# Nanobody design against a YtkA-like domain-containing protein

The target is a YtkA-like domain-containing protein from Actinomycetes.

Target sequence: MKVAGTRYTVTVLPADPVEVWVTSGRVEAVTLAAVMPSMGHARPPVGTVQADVGRFVAEEDMFAMDGVWELSITLSGAQGREVITFSAVIST

Starting nanobody, numbered sequentially along the chain: QVQLQESGGGLVQAGGSLRLSCAVSGITVSKSRMYWYRQAPGKQRELVAIILGNGETFYADSAKGRFTISRDNTKNTVYLQMDNLKPEDTAVYYCNALYKYGSYWGQGTQVTVSS

Backbone model:
Amino acid sequence: MKVAGTRYTVTVLPADPVEVWVTSGRVEAVTLAAVMPSMGHARPPVGTVQADVGRFVAEEDMFAMDGVWELSITLSGAQGREVITFSAVIST
Amino acid sequence: QVQLQESGGGLVQAGGSLRLSCAVSGITVSKSRMYWYRQAPGKQRELVAIILGNGETFYADSAKGRFTISRDNTKNTVYLQMDNLKPEDTAVYYCNALYKYGSYWGQGTQVTVSS
Repeated sequence: MKVAGTRYTVTVLPADPVEVWVTSGRVEAVTLAAVMPSMGHARPPVGTVQADVGRFVAEEDMFAMDGVWELSITLSGAQGREVITFSAVIST
Repeated sequence: QVQLQESGGGLVQAGGSLRLSCAVSGITVSKSRMYWYRQAPGKQRELVAIILGNGETFYADSAKGRFTISRDNTKNTVYLQMDNLKPEDTAVYYCNALYKYGSYWGQGTQVTVSS
């Protein structure tokens, strides 16, 4: 799914392992967070590894159950830091 | 030992078609995320298409409507059908797999589209 902030545009694969593909802007680091609003629980943030230029893969699984999750992508790069937040329906 | 071997590249006239294959051993394609990438001379490697373990597919904008990723789980092989080829599609095409603990790459197959 494609999401855009003011500085960066990304495509997200919202299934474990989560992948973030930076399509606009140069990014050096990506951190992922997720919360399931129905449960009121946030999980600890997850780091990523840059598997290829602009391709970031989560270092651990993020989704413990199916449902609606709110995802936050923190991007840090040459154009500065940005957080992009969106909702996704997760099915495992 | 995981191996990915691309084949099916070659020289083709603009408007033509090619089908690339990626034969995979050491891992199970249906349990992997499988990718096609390409790299033109002097350019960064770019995503072309993805097929997930569940069979869901995604395409880069440059490939939509012209390229189709597919797989044959009994042959443990991934395909890229490329139709209506343009000179801009000239590149080395790479197969890539994400499986459990690692990312694995093939050596690439050259596709050349002449005008």

All structures and binding effects here are computational predictions, not experimental measurements.

## Step 1

The nanobody takes arginine 33 to alanine in CDR1, phenylalanine 58 to tryptophan in CDR2 and asparagine 96 to aspartate in CDR3, and comes out behind in the prediction. Neither version has a reliable placement on the target, so contacts cannot explain why. The starting sequence remains the working design.

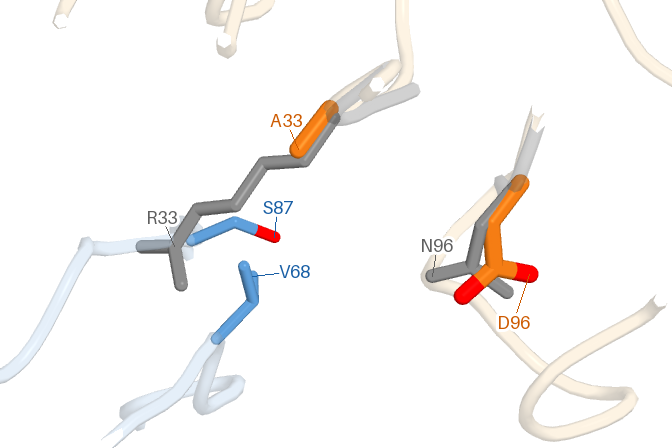
Arginine 33 to alanine and asparagine 96 to aspartate, overlaid on the new pose, with old side chains gray, new ones orange and target Val68 and Ser87 blue. Dashes in these pictures mark polar contacts in a single prediction; the discussion ignores those that don't recur across predictions.

## Step 2

Mutating tyrosine 35 to arginine in CDR1 is expected to reduce affinity. A flexible cation replaces an aromatic ring, but the binding geometry is too uncertain to identify partners for either. Tyr35 stays.

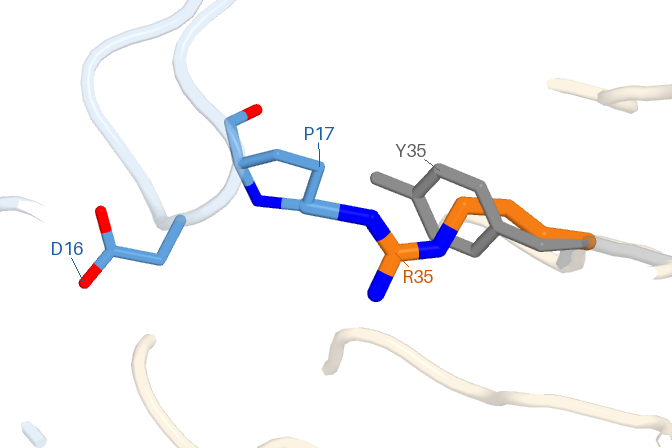
Tyrosine 35 to arginine, overlaid on the new pose, with target Asp16 and Pro17.

## Step 3

Changing leucine 98 to glycine in CDR3 leaves predicted binding about the same. With no dependable pose before or after, this says little about what the side chain could do in a settled interface. The working design keeps Leu98.

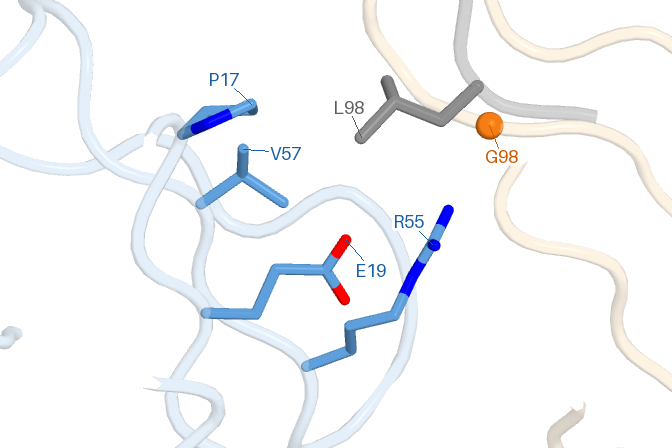
Leucine 98 to glycine, with target Pro17, Glu19, Arg55 and Val57.

## Step 4

A CDR1 variant with lysine 31 to threonine, serine 32 to alanine and arginine 33 to asparagine underperforms in silico. The loop loses positive charge, but the complex remains too poorly defined to show whether that matters. None is kept.

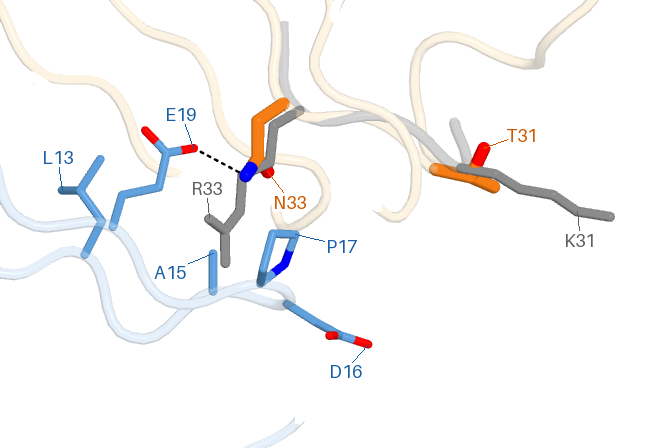
Arginine 33 to asparagine and lysine 31 to threonine, with target Leu13, Ala15, Asp16, Pro17 and Glu19.

## Step 5

With tyrosine 35 to glutamate and phenylalanine 58 to tyrosine, the modelled interaction gets weaker. One mutation trades a ring for an acid and the other adds a hydroxyl, but there are no trustworthy contacts to interpret. Both are dropped.

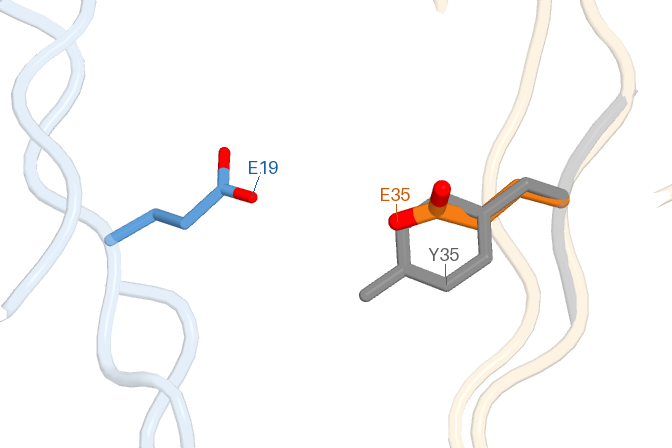
Tyrosine 35 to glutamate, overlaid on the new pose, with target Glu19.

## Step 6

Glutamate 56 to leucine, in CDR2, comes out ahead in the prediction. The nanobody now has a credible pose, in which its Leu56 only grazes target Ser91. So light a contact hardly explains the gain, and removing a negative charge near an acidic target may matter more. Leu56 enters the working design.

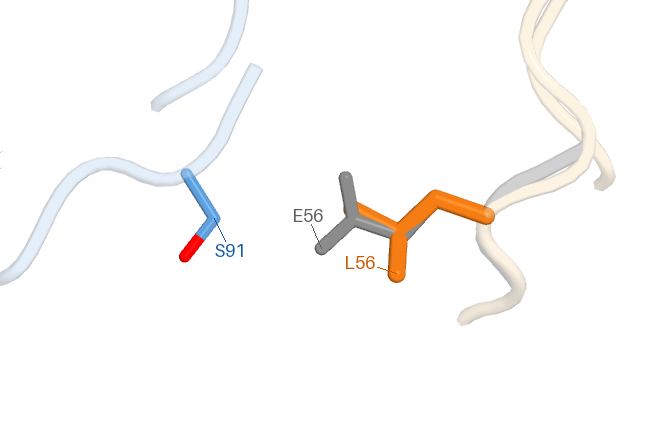
Glutamate 56 to leucine, overlaid on the new pose, with target Ser91.

## Step 7

Carrying glycine 102 to lysine and serine 103 to threonine in CDR3, the nanobody is predicted to bind more tightly. Position 102 has no lasting target contact in either form. Binder Ser103 rests against target Ala51 and hydrogen-bonds to Asp52 and Arg55, whereas Thr103 merely brushes Ala51 and Arg55.

Nearby, binder Tyr101 gives up target Val57 and a hydrogen bond to the Glu59 backbone, instead packing against Pro17 and Glu60 and bonding to the Asp61 backbone. Binder Ile50 loses its packing with target Leu13. The reseated tyrosine may explain the gain, though neither mutation can be credited alone. Both carry forward.

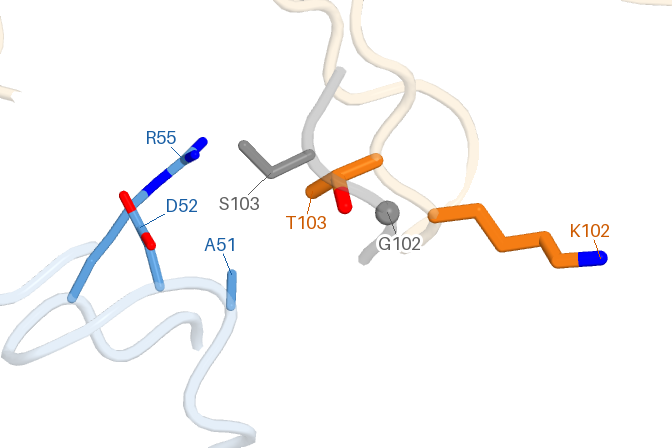
Serine 103 to threonine and glycine 102 to lysine, with target Ala51, Asp52 and Arg55.

## Step 8

Together, tyrosine 35 to asparagine and tyrosine 101 to methionine are expected to reduce affinity sharply. In the working design, Tyr35 both packs against and hydrogen-bonds to target Glu19 and Arg55. Binder Tyr101 lies against target Pro17, Ala58, Glu59 and Glu60 and bonds to Asp61. The variant has no reliable pose, perhaps because neither replacement offers a ring tipped with a hydroxyl. Both tyrosines stay.

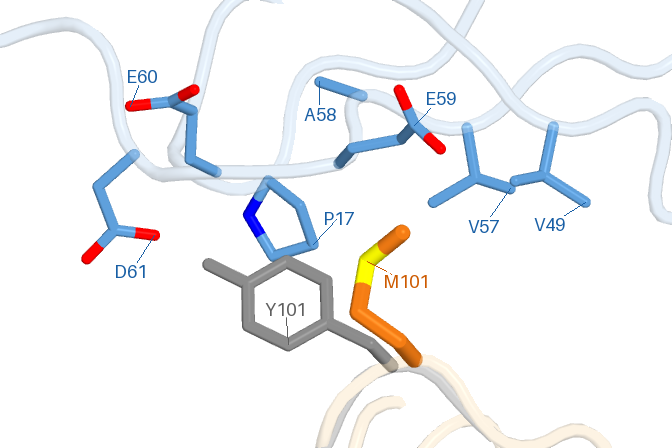
Tyrosine 101 to methionine, overlaid on the earlier pose, with target residues including Pro17, Ala58, Glu59, Glu60 and Asp61.

## Step 9

Tyrosine 35 to serine, made alone, comes out far behind in the prediction. The nanobody again loses its defined placement. Serine retains a hydroxyl but is probably too short to reach target Glu19 and Arg55, and it has no ring to lay against them. This isolates binder Tyr35 as important, and it is retained.

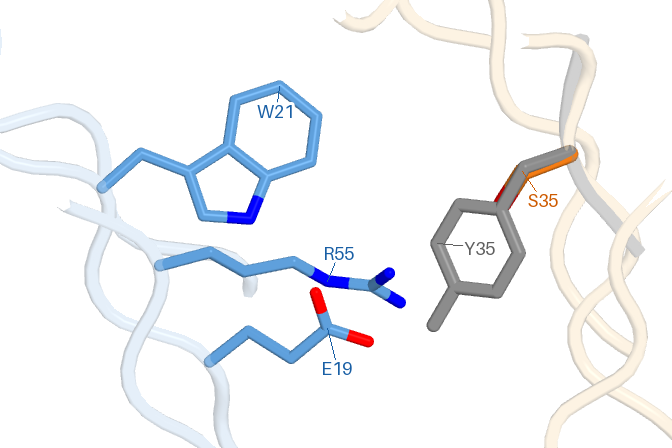
Tyrosine 35 to serine, with target Glu19, Trp21 and Arg55.

## Step 10

When tyrosine 35 to valine is paired with phenylalanine 58 to tyrosine, the modelled interaction gets much weaker. The working design has Tyr35 on target Glu19 and Arg55 and Phe58 against target Leu13, while the variant cannot be placed with confidence. Valine's inability to form the tyrosine's hydrogen bonds is a plausible cause, though position 58 may contribute. Neither mutation is adopted.

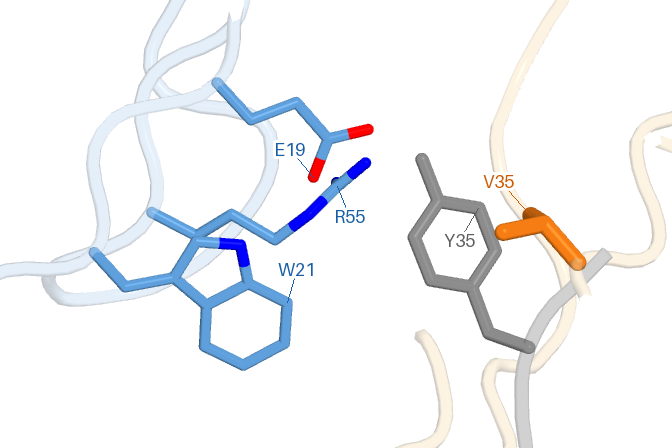
Tyrosine 35 to valine, with target Glu19, Trp21 and Arg55.

## Step 11

The combination of valine 29 to alanine in CDR1, leucine 52 to aspartate in CDR2 and threonine 103 to aspartate in CDR3 outperforms the working design in silico. Position 29 makes no persistent contact either way, and position 52 shifts from skimming target Leu13 to skimming Ala15. Binder Asp103 turns a marginal contact into a salt bridge with target Arg55.

The binder also gains packing from Arg33 onto target Glu19, Tyr37 onto Trp21 and Ile50 onto Leu13. It loses hydrogen bonds from Arg33 to the target's Asp16 backbone, Tyr37 to Trp21 and Asn96 to Arg55. The new charge pair is an appealing explanation but is not tested alone. All three mutations are kept.

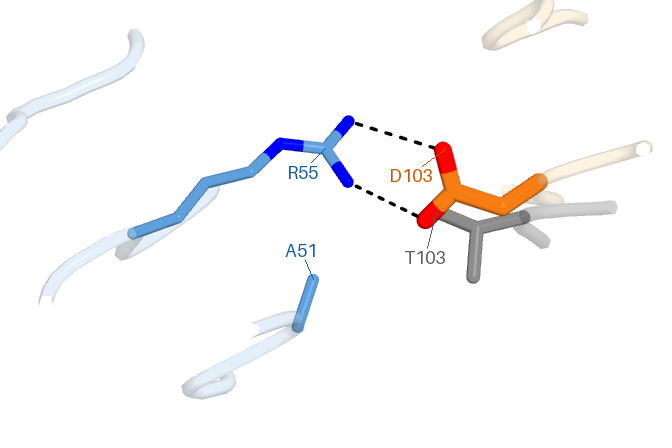
Threonine 103 to aspartate, with target Ala51 and Arg55.

## Step 12

With tyrosine 35 to tryptophan, aspartate 52 to histidine and phenylalanine 58 to asparagine, the nanobody is predicted to bind far more weakly. No convincing pose remains. Binder Asp52 and Phe58 have only glancing contacts beforehand, so suspicion falls on position 35, where tryptophan is bulkier and lacks the hydroxyl that engages target Glu19 and Arg55. The effects cannot be separated, and the set is discarded.

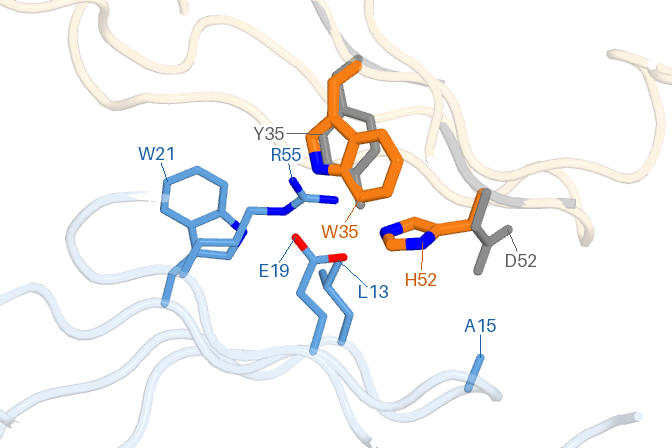
Tyrosine 35 to tryptophan and aspartate 52 to histidine, overlaid on the earlier pose, with target Leu13, Ala15, Glu19, Trp21 and Arg55.

## Step 13

Leucine 98 to phenylalanine underperforms by a wide margin in silico. Binder Leu98 sits against target Pro17. Phe98 keeps that contact and adds Val57, while binder Tyr35 gains packing with target Trp21. These contacts do not explain the loss, although the larger, rigid ring may strain the fit. Leu98 stays.

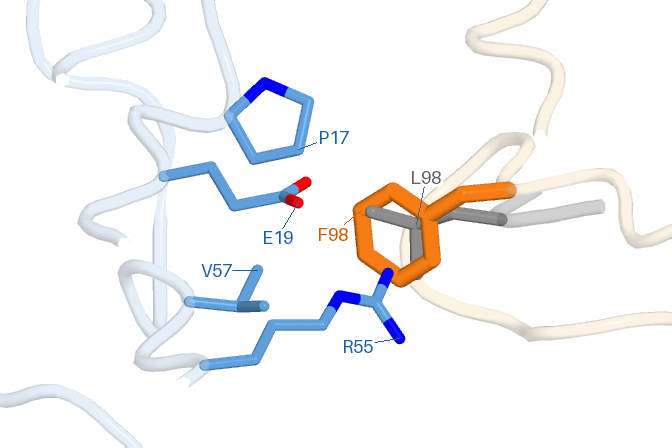
Leucine 98 to phenylalanine, with target Pro17, Glu19, Arg55 and Val57.

## Step 14

Asparagine 54 to glutamine and phenylalanine 58 to tyrosine in CDR2, with asparagine 96 to lysine in CDR3, come out behind in the prediction. The original residues only brush target Ser91, Leu13 and Arg55, respectively. In the variant, Gln54 hydrogen-bonds to the target's Ser91 backbone, Tyr58 leans on target Thr11, and Lys96 forms a salt bridge with target Asp52, which also gains a hydrogen bond from binder Tyr37. These seemingly useful contacts leave the decline unexplained, and the working design is unchanged.

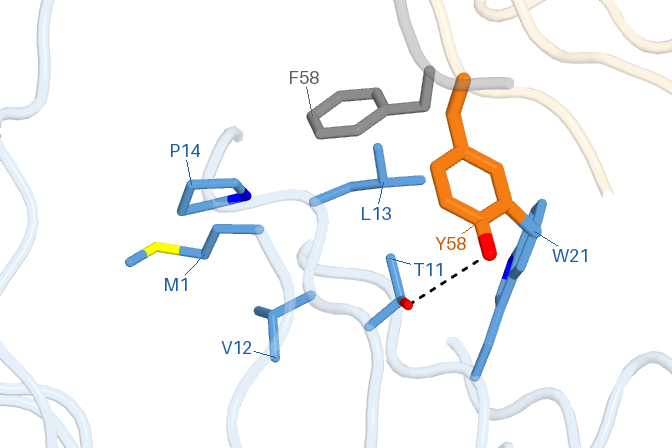
Phenylalanine 58 to tyrosine, with target residues including Thr11, Leu13 and Trp21.

## Step 15

In CDR2, glycine 53 to serine plus phenylalanine 58 to isoleucine is expected to enhance affinity. Position 53 has no stable target contact before or after. Where binder Phe58 just reaches target Leu13, Ile58 nestles against both Thr11 and Leu13. A branched aliphatic side chain may fit this strand better, though Ser53 could also help by restraining the loop. Both join the working design.

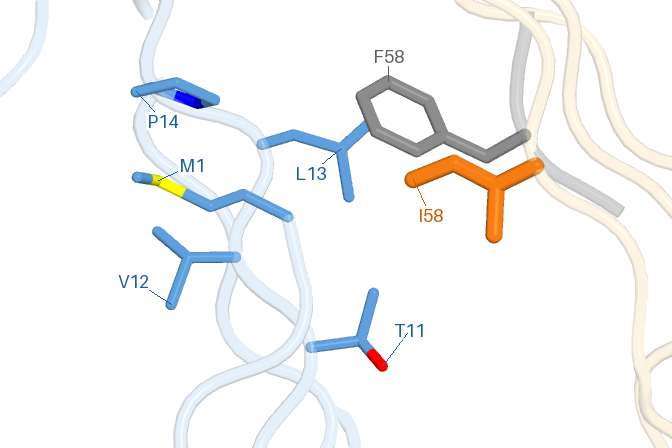
Phenylalanine 58 to isoleucine, with target Met1, Thr11, Val12, Leu13 and Pro14.

## Step 16

After mutation of tyrosine 101 to valine, the modelled interaction gets weaker. Binder Tyr101 lies against target Pro17, Glu59 and Glu60 and hydrogen-bonds to the backbone and side chain of Asp61. Val101 holds no steady contact, and binder Leu98 also loses its packing with Pro17. Valine seems too short to span these target loops, so Tyr101 remains.

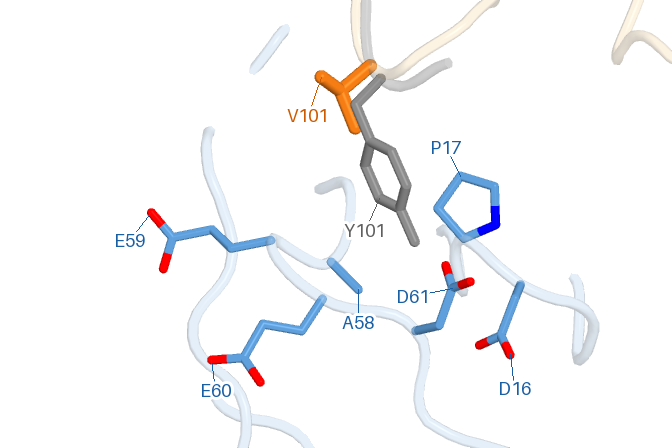
Tyrosine 101 to valine, with target Asp16, Pro17, Ala58, Glu59, Glu60 and Asp61.

## Step 17

A variant with tyrosine 35 to asparagine and leucine 98 to tyrosine is predicted to bind much more weakly. The contacts of binder Tyr35 with target Glu19, Trp21 and Arg55, and of binder Leu98 with Pro17, give way to an uncertain pose. Either mutation could be responsible, since shortening residue 35 and putting a ring at 98 are each unfavorable in earlier steps. Neither is kept.

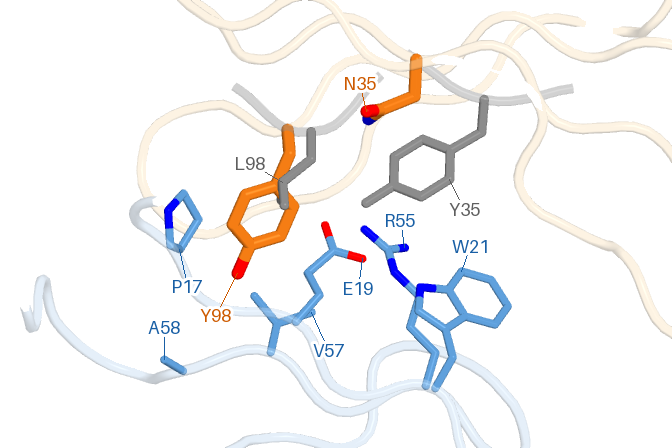
Leucine 98 to tyrosine and tyrosine 35 to asparagine, with target Pro17, Glu19, Trp21, Arg55, Val57 and Ala58.

## Step 18

Tyrosine 35 to valine with aspartate 103 to leucine underperforms in silico. Binder Val35 still meets target Trp21 but loses Glu19 and Arg55, and Leu103 trades the Arg55 salt bridge for packing against target Ala51. Binder Tyr37 gains packing with target Asp52 and a hydrogen bond to Arg55, while binder Leu56 replaces Ile50 on target Leu13. The new contacts apparently do not repay the lost polar ones, and the working design stands.

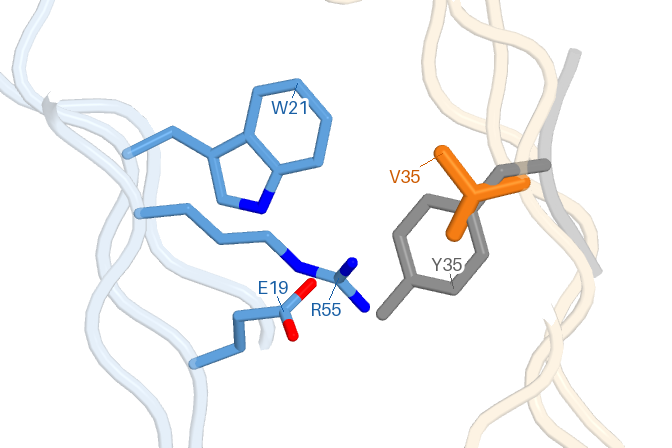
Tyrosine 35 to valine, with target Glu19, Trp21 and Arg55.

## The final design

The best design is the one from step 15, which comes out far ahead of the start in the prediction, with a moderately confident interface. It differs from the start by Ala29, Asp52, Ser53, Leu56, Ile58, Lys102 and Asp103.

Final sequence: QVQLQESGGGLVQAGGSLRLSCAVSGITASKSRMYWYRQAPGKQRELVAIIDSNGLTIYADSAKGRFTISRDNTKNTVYLQMDNLKPEDTAVYYCNALYKYKDYWGQGTQVTVSS

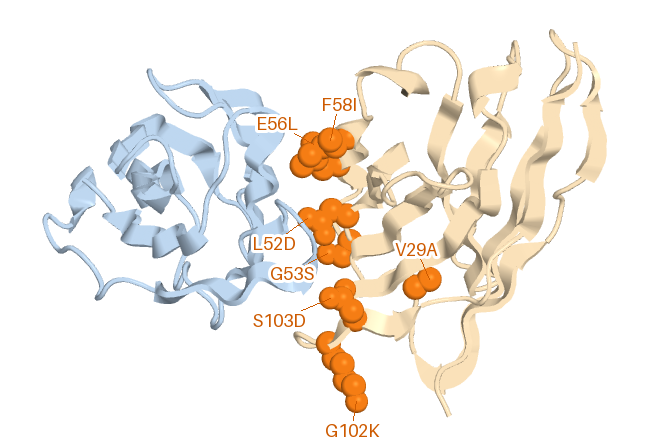
The final complex, with the target pale blue, the nanobody pale orange and side chains that differ from the start as orange spheres.

## What this target wants from a binder

The predictions most clearly favor tyrosine at binder positions 35 and 101. Tyr35 hydrogen-bonds to target Glu19 and Arg55 while packing against them and Trp21, and every variant replacing it falls behind. Binder Tyr101 spans target Pro17 and the acidic loop from Glu59 to Asp61.

Around these, the favored design has complementary charges, pairing binder Asp103 with target Arg55 and binder Arg33 with target Glu19. Arg33 also bonds to the target backbone at Ala15 and Pro17. Hydrophobic side chains cover the strands: framework Tyr37 and Leu47 meet target Trp21, binder Ile50 meets Leu13 and Trp21, and binder Ile58 meets Thr11 and Leu13. These preferences are less certain, resting on modelled contacts and combined mutations.

The predictions argue against replacing Tyr35, shortening Tyr101, or putting an aromatic ring at binder position 98, where leucine fits against target Pro17. They also caution against choosing mutations for added contacts alone, since a busier interface can still be predicted to bind more weakly.